Biochemist: The target is a DNA helicase DnaB-like N-terminal domain-containing protein from an Acidobacteriota bacterium.

Target sequence: MDEAERHLSTAEMERSLLAALCASALDPQTHAEILERLAVHTYANPDHKVIFGALLKMPRASAQHIRETLSARLTLLGFPDIDVEPIFELAPPSPERIRTLLHQLSR

Starting nanobody, numbered sequentially: EVQLAESGGGLVEPGGSLRLSCAASGRIDDIVGMGWGRQAPGKQRELVATIFINGITVYVDSVKGRFTISRDNAKNTVYLQMNSLKPEDTAVYYCNALTFSESLPPRRSWGQGTQVTVSS

A model of the two together, with the target as the first chain:
């Protein structure tokens, strides 16, 4: 467990935090902390940056609504080829895991 | 290219209140968050509160329950209501705006600052 978690790439950390935003189970403070970190982050995967921008501009929405609408929003933004399935395939990280990821991305 | 104008600082007794205001102008279309940072003498600047365009707010732990950030979208203005002020809140408070677009690097712009002094 610990070794696998310590070796996540930047892109894998990005994907995990995006999955957290899409799950909508977050308390508001944790949600806002993810938004703050990802908004200033230099992305390893440029598709993740575009996905984040779309999520940031959505009204507060259920996980179901996000899943149903994210691809269409990306298409309207001019990115019809971005595949969102890797975000939805990932189990959302626990709150403790989120705090670890946020700390790791701040370095 | 974003200009930020702060107001509302001053001297207040412990336990008192102040309300800071910050108006954004210029190239405001890509603003996704606005907020406040502060810098006390001899310390690094820290983020205090941010409000994102989706309405979500974040606060540093030391001000939770005492400070409230809000935004008037029509005026592109954010407010920081600071209640139950303590001497350790003494700092220069800087408004900031976070711009984000899918094609440009993210950027945080800062205002010139307004002094808040909490002293008996």
């Amino acid at each position: 467990m610990d070794e696998a978690e310590r070796h996540l790439s930047t892109a894998e950390m990005e994907r995990s935090l995006l999955a957290a935003l899409c799950a909508s189970a977050l308390d508001p403070q944790t949600h806002a902390e993810i938004l703050e970190r990802l908004a200033v982050h230099t992305y390893a995967n440029p598709d993740h940056k575009v996905i984040f921008g779309a999520l940031l501009k959505m009204p507060r929405a259920s996980a179901q609504h996000i899943r149903e609408t994210l691809s269409a929003r990306l298409t309207l933004l001019g990115f019809p080829d971005i595949d969102v399935e890797p975000i939805f395939e990932l189990a959302p990280p626990s709150p403790e895991r989120i705090r670890t990821l946020l700390h790791q991305l701040s370095r | 290219e974003v200009q930020l104008a702060e107001s509302g600082g001053g001297l207040v007794e412990p336990g008192g209140s102040l309300r800071l205001s910050c108006a954004a102008s210029g190239r405001i279309d890509d603003i996704v968050g606005m907020g406040w940072g502060r810098q006390a003498p001899g310390k690094q600047r820290e983020l205090v509160a941010t409000i994102f365009i989706n309405g979500i707010t974040v606060y540093v732990d030391s001000v939770k329950g005492r400070f409230t950030i809000s935004r008037d979208n029509a005026k592109n203005t954010v407010y920081l209501q600071m209640n139950s002020l303590k001497p350790e809140d003494t700092a220069v408070y800087y408004c900031n705006a976070l711009t984000f677009s899918e094609s440009l690097p993210p950027r945080r712009s800062w205002g010139q600052g307004t002094q808040v002094t909490v002293s008996s």

Structural biologist: All structures here are computed, and every verdict on binding is a prediction from them, not a measurement.

Biochemist: What does Ile53Val + Leu98Glu do?

Structural biologist: Ile53 in CDR2 rests against target Lys57, and Leu98 in CDR3 against target Ala39. The pair is expected to hurt badly, and the mutant has no reliable placement on the target. A charge beside a nonpolar patch could be costly, but neither change is isolated.

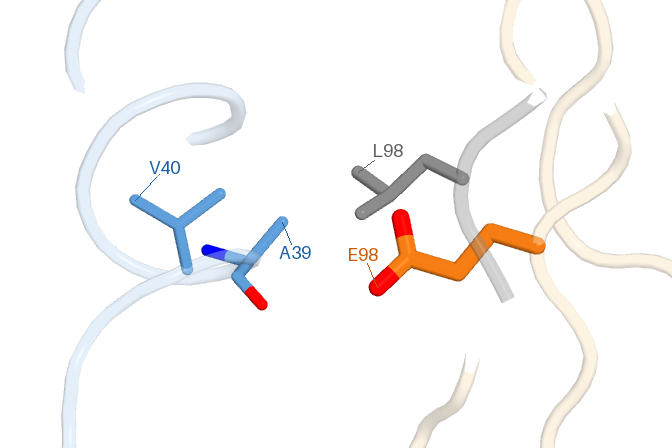
Leu98Glu near target Ala39 and Val40, with the old side chain gray, the new one orange and target residues blue. Here and below, any dashes link polar atoms that lie close in one sampled model; the description keeps to bonds found in a majority of the models.

Biochemist: And Thr57Ile, again on the starting design?

Structural biologist: Thr57 in CDR2 only grazes target Pro28 and Ala32. Little difference is expected. Isoleucine finds no lasting contact, and binder Glu102 loses its salt bridge to target Lys57 without apparent cost. We keep the starting template.

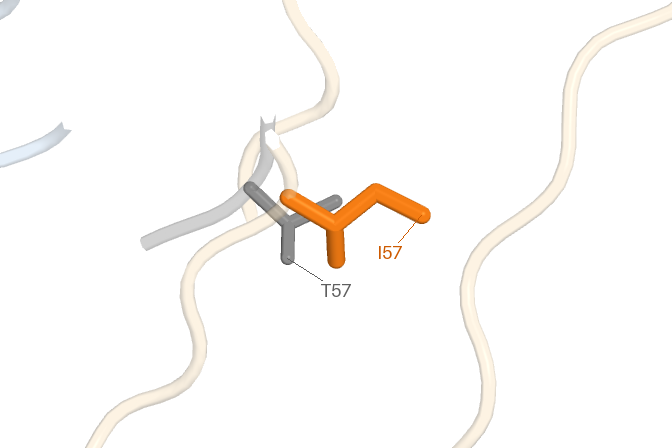
Thr57Ile, with no target residue close enough to draw.

Biochemist: What about Val58Ser + Leu104Gly?

Structural biologist: Val58 in CDR2 packs against target Ala32, while Leu104 in CDR3 hydrogen-bonds through its backbone to target Lys49. This is expected to help, and becomes the template. Serine just brushes target Gln29 and Ala32, and glycine keeps the bond, which needs no side chain. Less bulk may ease the fit, though the credit cannot be divided.

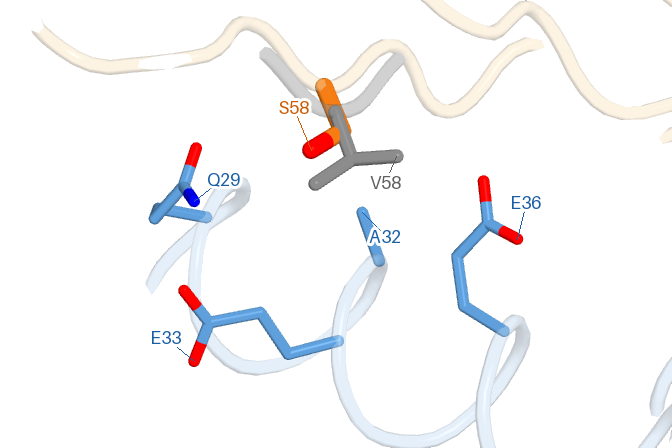
Val58Ser near target Gln29, Ala32, Glu33 and Glu36.

Biochemist: How does Ser58Thr + Leu98Arg fare?

Structural biologist: Ser58 skims target Gln29 and Ala32, and Leu98 lies on target Ala39. The combination is expected to hurt severely, leaving no trustworthy model of the complex. Both mutants with a charge at 98 lose their placement, suggesting a need for a nonpolar residue, although each carries a second change.

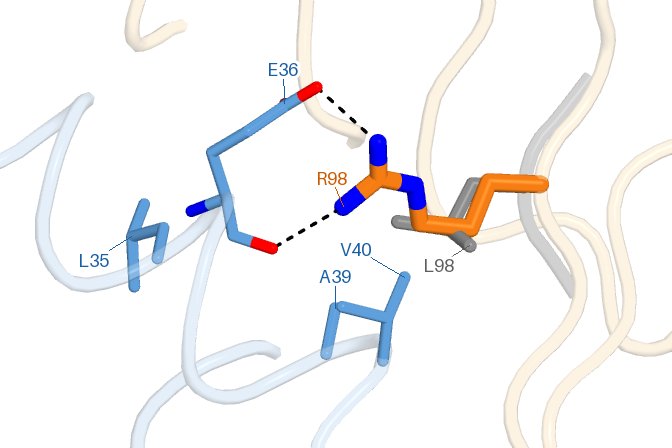
Leu98Arg near target Leu35, Glu36, Ala39 and Val40.

Biochemist: What happens with Glu102Leu?

Structural biologist: In the template, CDR3's Glu102 touches target Val50 and Phe79 and forms a salt bridge with target Lys57. Leucine is expected to help, so we carry it forward. It retains Val50 and Phe79, and adds packing and a backbone hydrogen bond with target Lys49. A hydrophobic side chain in this greasy patch seems worth more than the salt bridge.

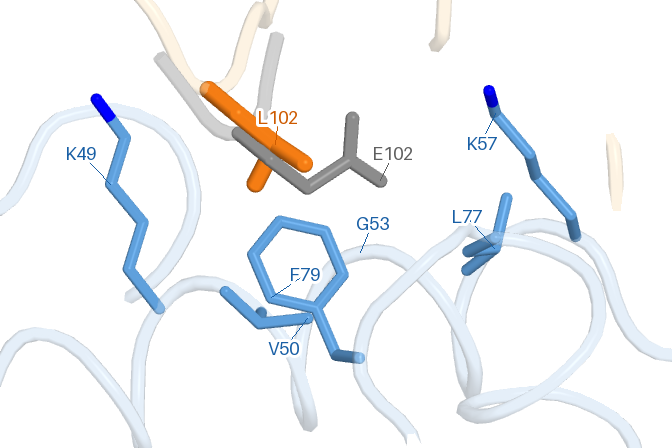
Glu102Leu among target Lys49, Val50, Lys57 and Phe79.

Biochemist: And Phe100Ile?

Structural biologist: This CDR3 ring sits among target Ala39, Lys49, Phe52 and Gly53. Replacing it is expected to hurt. Isoleucine reaches only Lys49 and Phe52, and contacts gained elsewhere do not compensate. A broad aromatic face probably fills this site better.

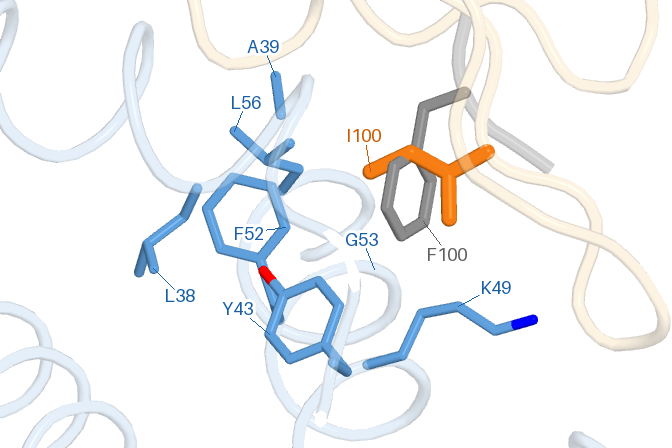
Phe100Ile among target Ala39, Lys49, Phe52 and Gly53.

Biochemist: What does Pro106Ala do?

Structural biologist: Pro106 in CDR3 leans on target Ala39 and Val40. The expected effect is neutral. Alanine still meets Val40, so the ring appears dispensable, but the template keeps proline.

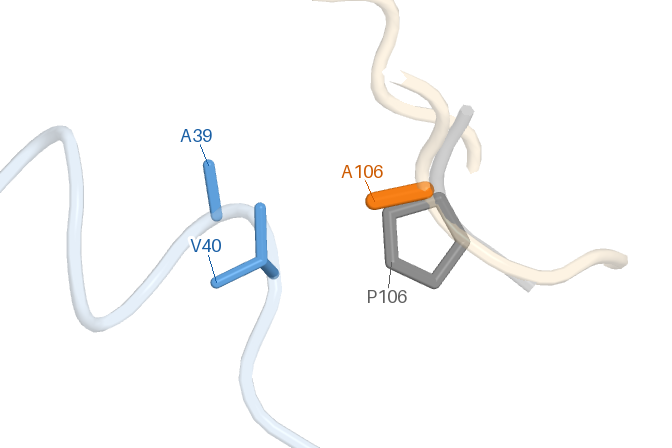
Pro106Ala beside target Ala39 and Val40.

Biochemist: How about Leu102Asp?

Structural biologist: Leu102 packs against target Lys49, Val50 and Phe79, with a backbone bond to Lys49. Aspartate is expected to hurt. It loses that bond and scarcely reaches Lys49 or Phe79. With both acids trailing leucine, this patch apparently prefers hydrocarbon despite the nearby lysines.

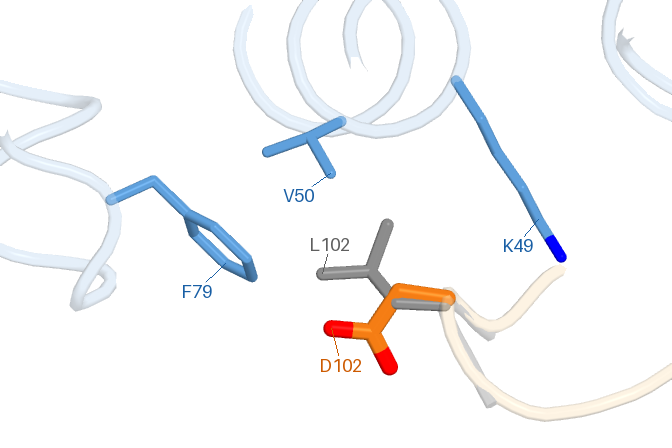
Leu102Asp near target Lys49, Val50 and Phe79.

Biochemist: And Ser58Asn + Gly104Leu?

Structural biologist: Ser58 lightly touches target Gln29 and Ala32, and Gly104's backbone bonds to target Lys49. I expect no real difference, so the template stays. Asparagine packs on Ala32, leucine only grazes Lys49, and binder Lys64 gains a hydrogen bond to Gln29. Glycine at 104 may be unnecessary, unless the two changes offset each other.

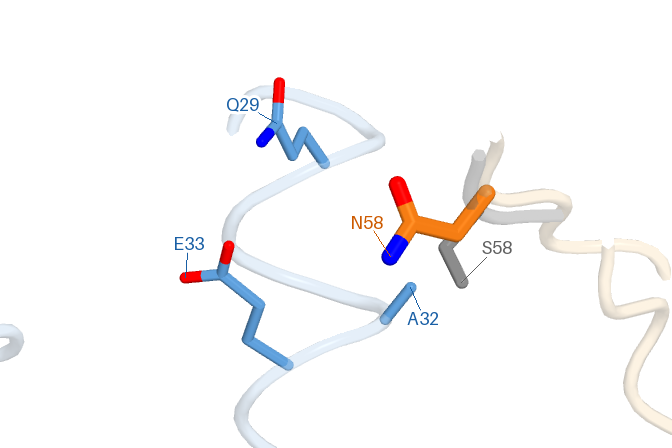
Ser58Asn near target Gln29, Ala32 and Glu33.

Biochemist: What comes of Phe52His?

Structural biologist: The binder's Phe52, in CDR2, covers target Ala32, Leu35 and Glu36. This change is expected to hurt. Histidine hydrogen-bonds to Glu36 but gives up Leu35, and binder Ile53 and Ile56 also lose contacts. One polar bond seemingly cannot replace that hydrophobic packing.

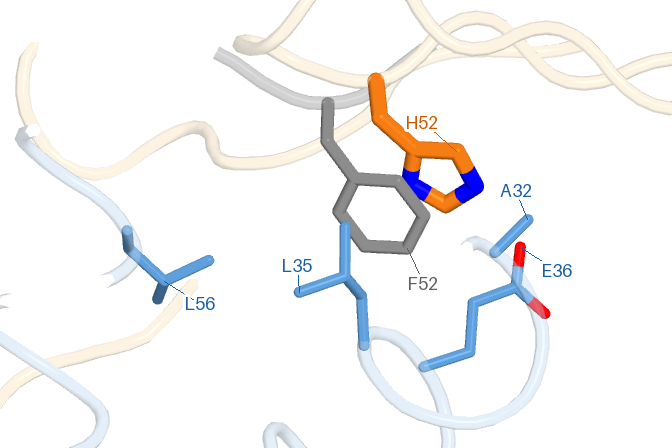
Phe52His near target Ala32, Leu35, Glu36 and Leu56.

Biochemist: What about Tyr59Gln + Ser101His?

Structural biologist: Tyr59 in CDR2 brushes target Gln29, and Ser101 in CDR3 makes a backbone hydrogen bond to target Lys49. Predicted binding is about level, and neither change is kept. Histidine preserves that bond and glutamine makes one to Gln29. Both use the backbone, perhaps explaining the indifference to side chains.

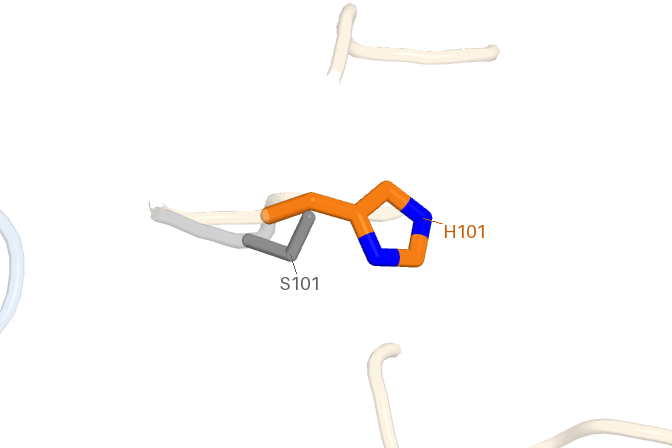
Ser101His, with no target residue near enough to show.

Biochemist: And Val32Ala?

Structural biologist: Val32 in CDR1 contacts target Leu56. Trimming it is expected to help, and gives a new template. Alanine still touches Leu56, while binder Phe100 now reaches that residue too and binder Leu98 gains target Val40. The smaller side chain may let CDR3 settle closer.

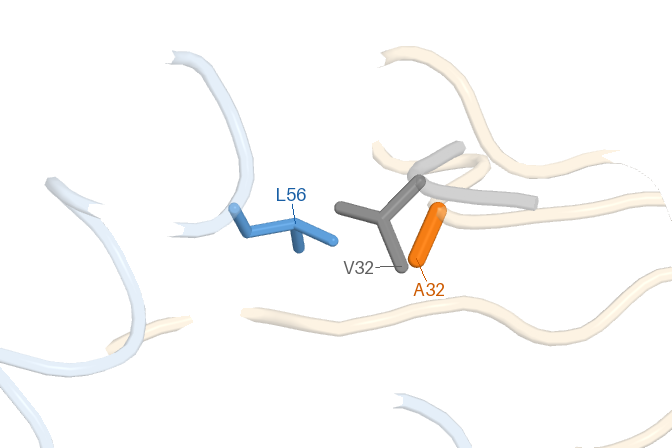
Val32Ala beside target Leu56.

Biochemist: How does Thr57Ser fare?

Structural biologist: Thr57 has only glancing contact with target Pro28 and Ala32. This is expected to neither help nor hurt, so threonine stays. Serine skims Pro28, and binder Ile56 loses target Arg60. As with isoleucine, position 57 seems too peripheral to matter much.

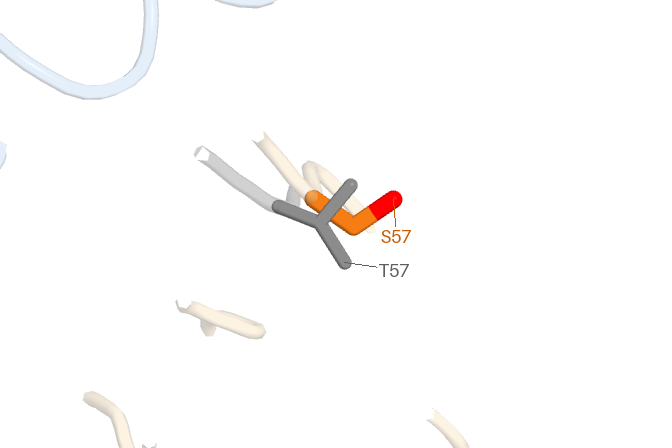
Thr57Ser, with no target residue within drawing distance.

Biochemist: What does Ser58Ile do?

Structural biologist: Ser58 sits loosely by target Gln29 and Ala32. The change is expected to hurt, even though isoleucine packs against both and adds target Glu33. The contacts alone do not explain this. A branched hydrophobic group may suit this partly polar edge poorly, consistent with the earlier gain when valine was replaced.

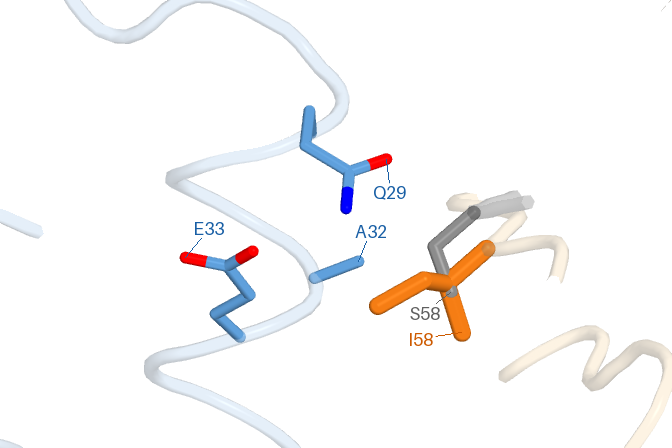
Ser58Ile near target Gln29, Ala32 and Glu33.

Biochemist: And Ile53Phe + Ile56Leu?

Structural biologist: In CDR2, Ile53 packs on target Leu56 and Lys57, and Ile56 on target His31, Ala32, Leu35 and Arg60. Together the changes are expected to hurt greatly. The phenylalanine loses target Leu56, and the leucine trades target Leu35 for Pro28. Shape probably matters here as well as hydrophobicity, though either change could be responsible.

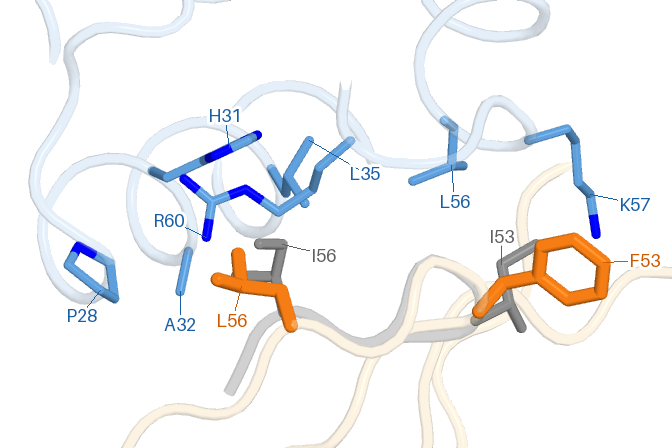
Ile53Phe + Ile56Leu near target His31, Ala32, Leu35, Leu56, Lys57 and Arg60.

Biochemist: What about Ser101Lys?

Structural biologist: Ser101 engages target Lys49 through its backbone. No appreciable shift is expected, and serine stays. Lysine keeps the same hydrogen bond, as histidine does, so the side chain appears to contribute little.

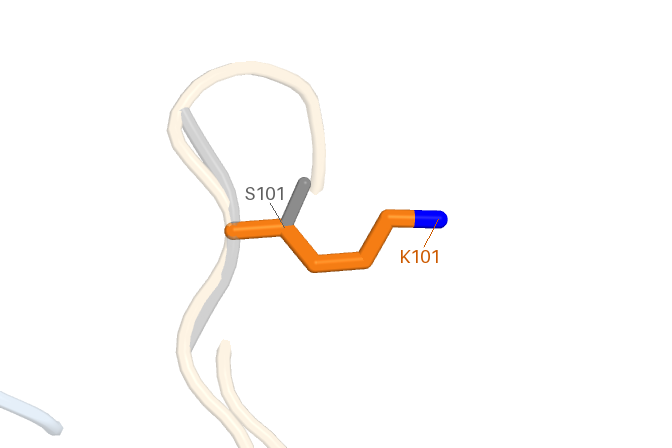
Ser101Lys, with no target residue close enough to appear.

Biochemist: And Phe100Trp?

Structural biologist: Phe100 now contacts target Ala39, Lys49, Phe52, Gly53 and Leu56. Tryptophan is expected to do about equally well, so the template stands. It keeps those contacts and hydrogen-bonds to the backbone of Ala39, but binder Leu98 loses target Ala39 and Val40, perhaps cancelling the gain.

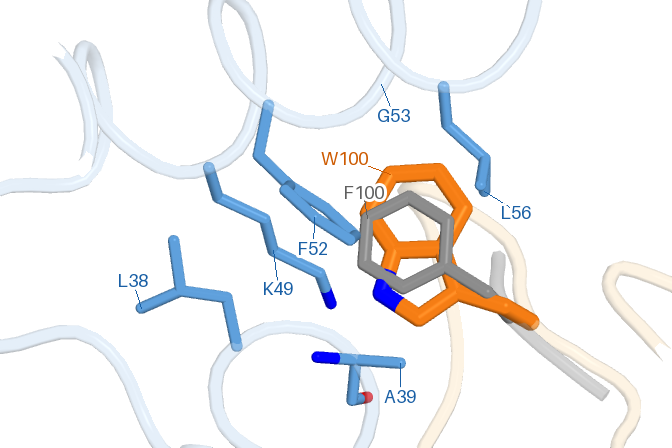
Phe100Trp among target Ala39, Lys49, Phe52, Gly53 and Leu56.

Biochemist: Which design comes out best overall?

Structural biologist: The template carrying Val32Ala + Val58Ser + Glu102Leu + Leu104Gly. Its interface is confidently modelled, and it is predicted to bind far better than the start.

Its sequence is: EVQLAESGGGLVEPGGSLRLSCAASGRIDDIAGMGWGRQAPGKQRELVATIFINGITSYVDSVKGRFTISRDNAKNTVYLQMNSLKPEDTAVYYCNALTFSLSGPPRRSWGQGTQVTVSS

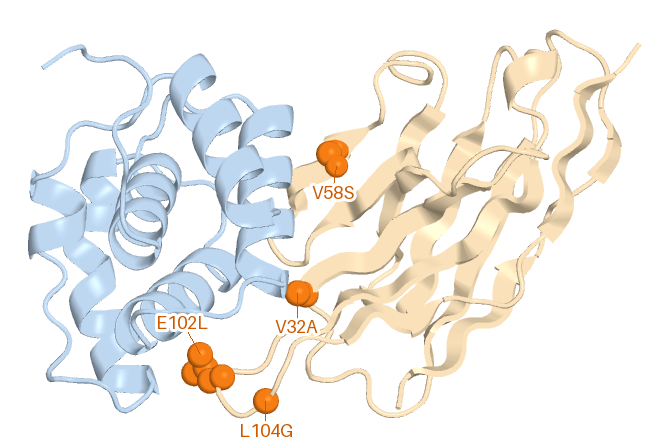
The whole final complex, target pale blue and binder pale orange, with side chains that differ from the start as orange spheres.

Biochemist: So what does this target want from a binder?

Structural biologist: The predictions favor well-fitted hydrophobic side chains against its helices. In CDR3, that means an aromatic ring at 100 among target Ala39, Phe52 and Gly53, and leucine at 102 against target Val50 and Phe79. In CDR2, it means phenylalanine at 52 over target Leu35. Binder Ile53, Ile56 and Leu98 also look worth preserving, though that evidence comes from paired changes.

The best model also holds target Lys49 with backbone bonds from binder 101, 102 and 104, and pairs binder Arg108, never varied, with target Glu36. Alanine is favored at binder 32 and a small polar residue at 58, while 57, 101 and 106 tolerate the changes tried. The predictions argue against acids at 102, histidine at 52, isoleucine at 58 or 100, and probably either charge at 98.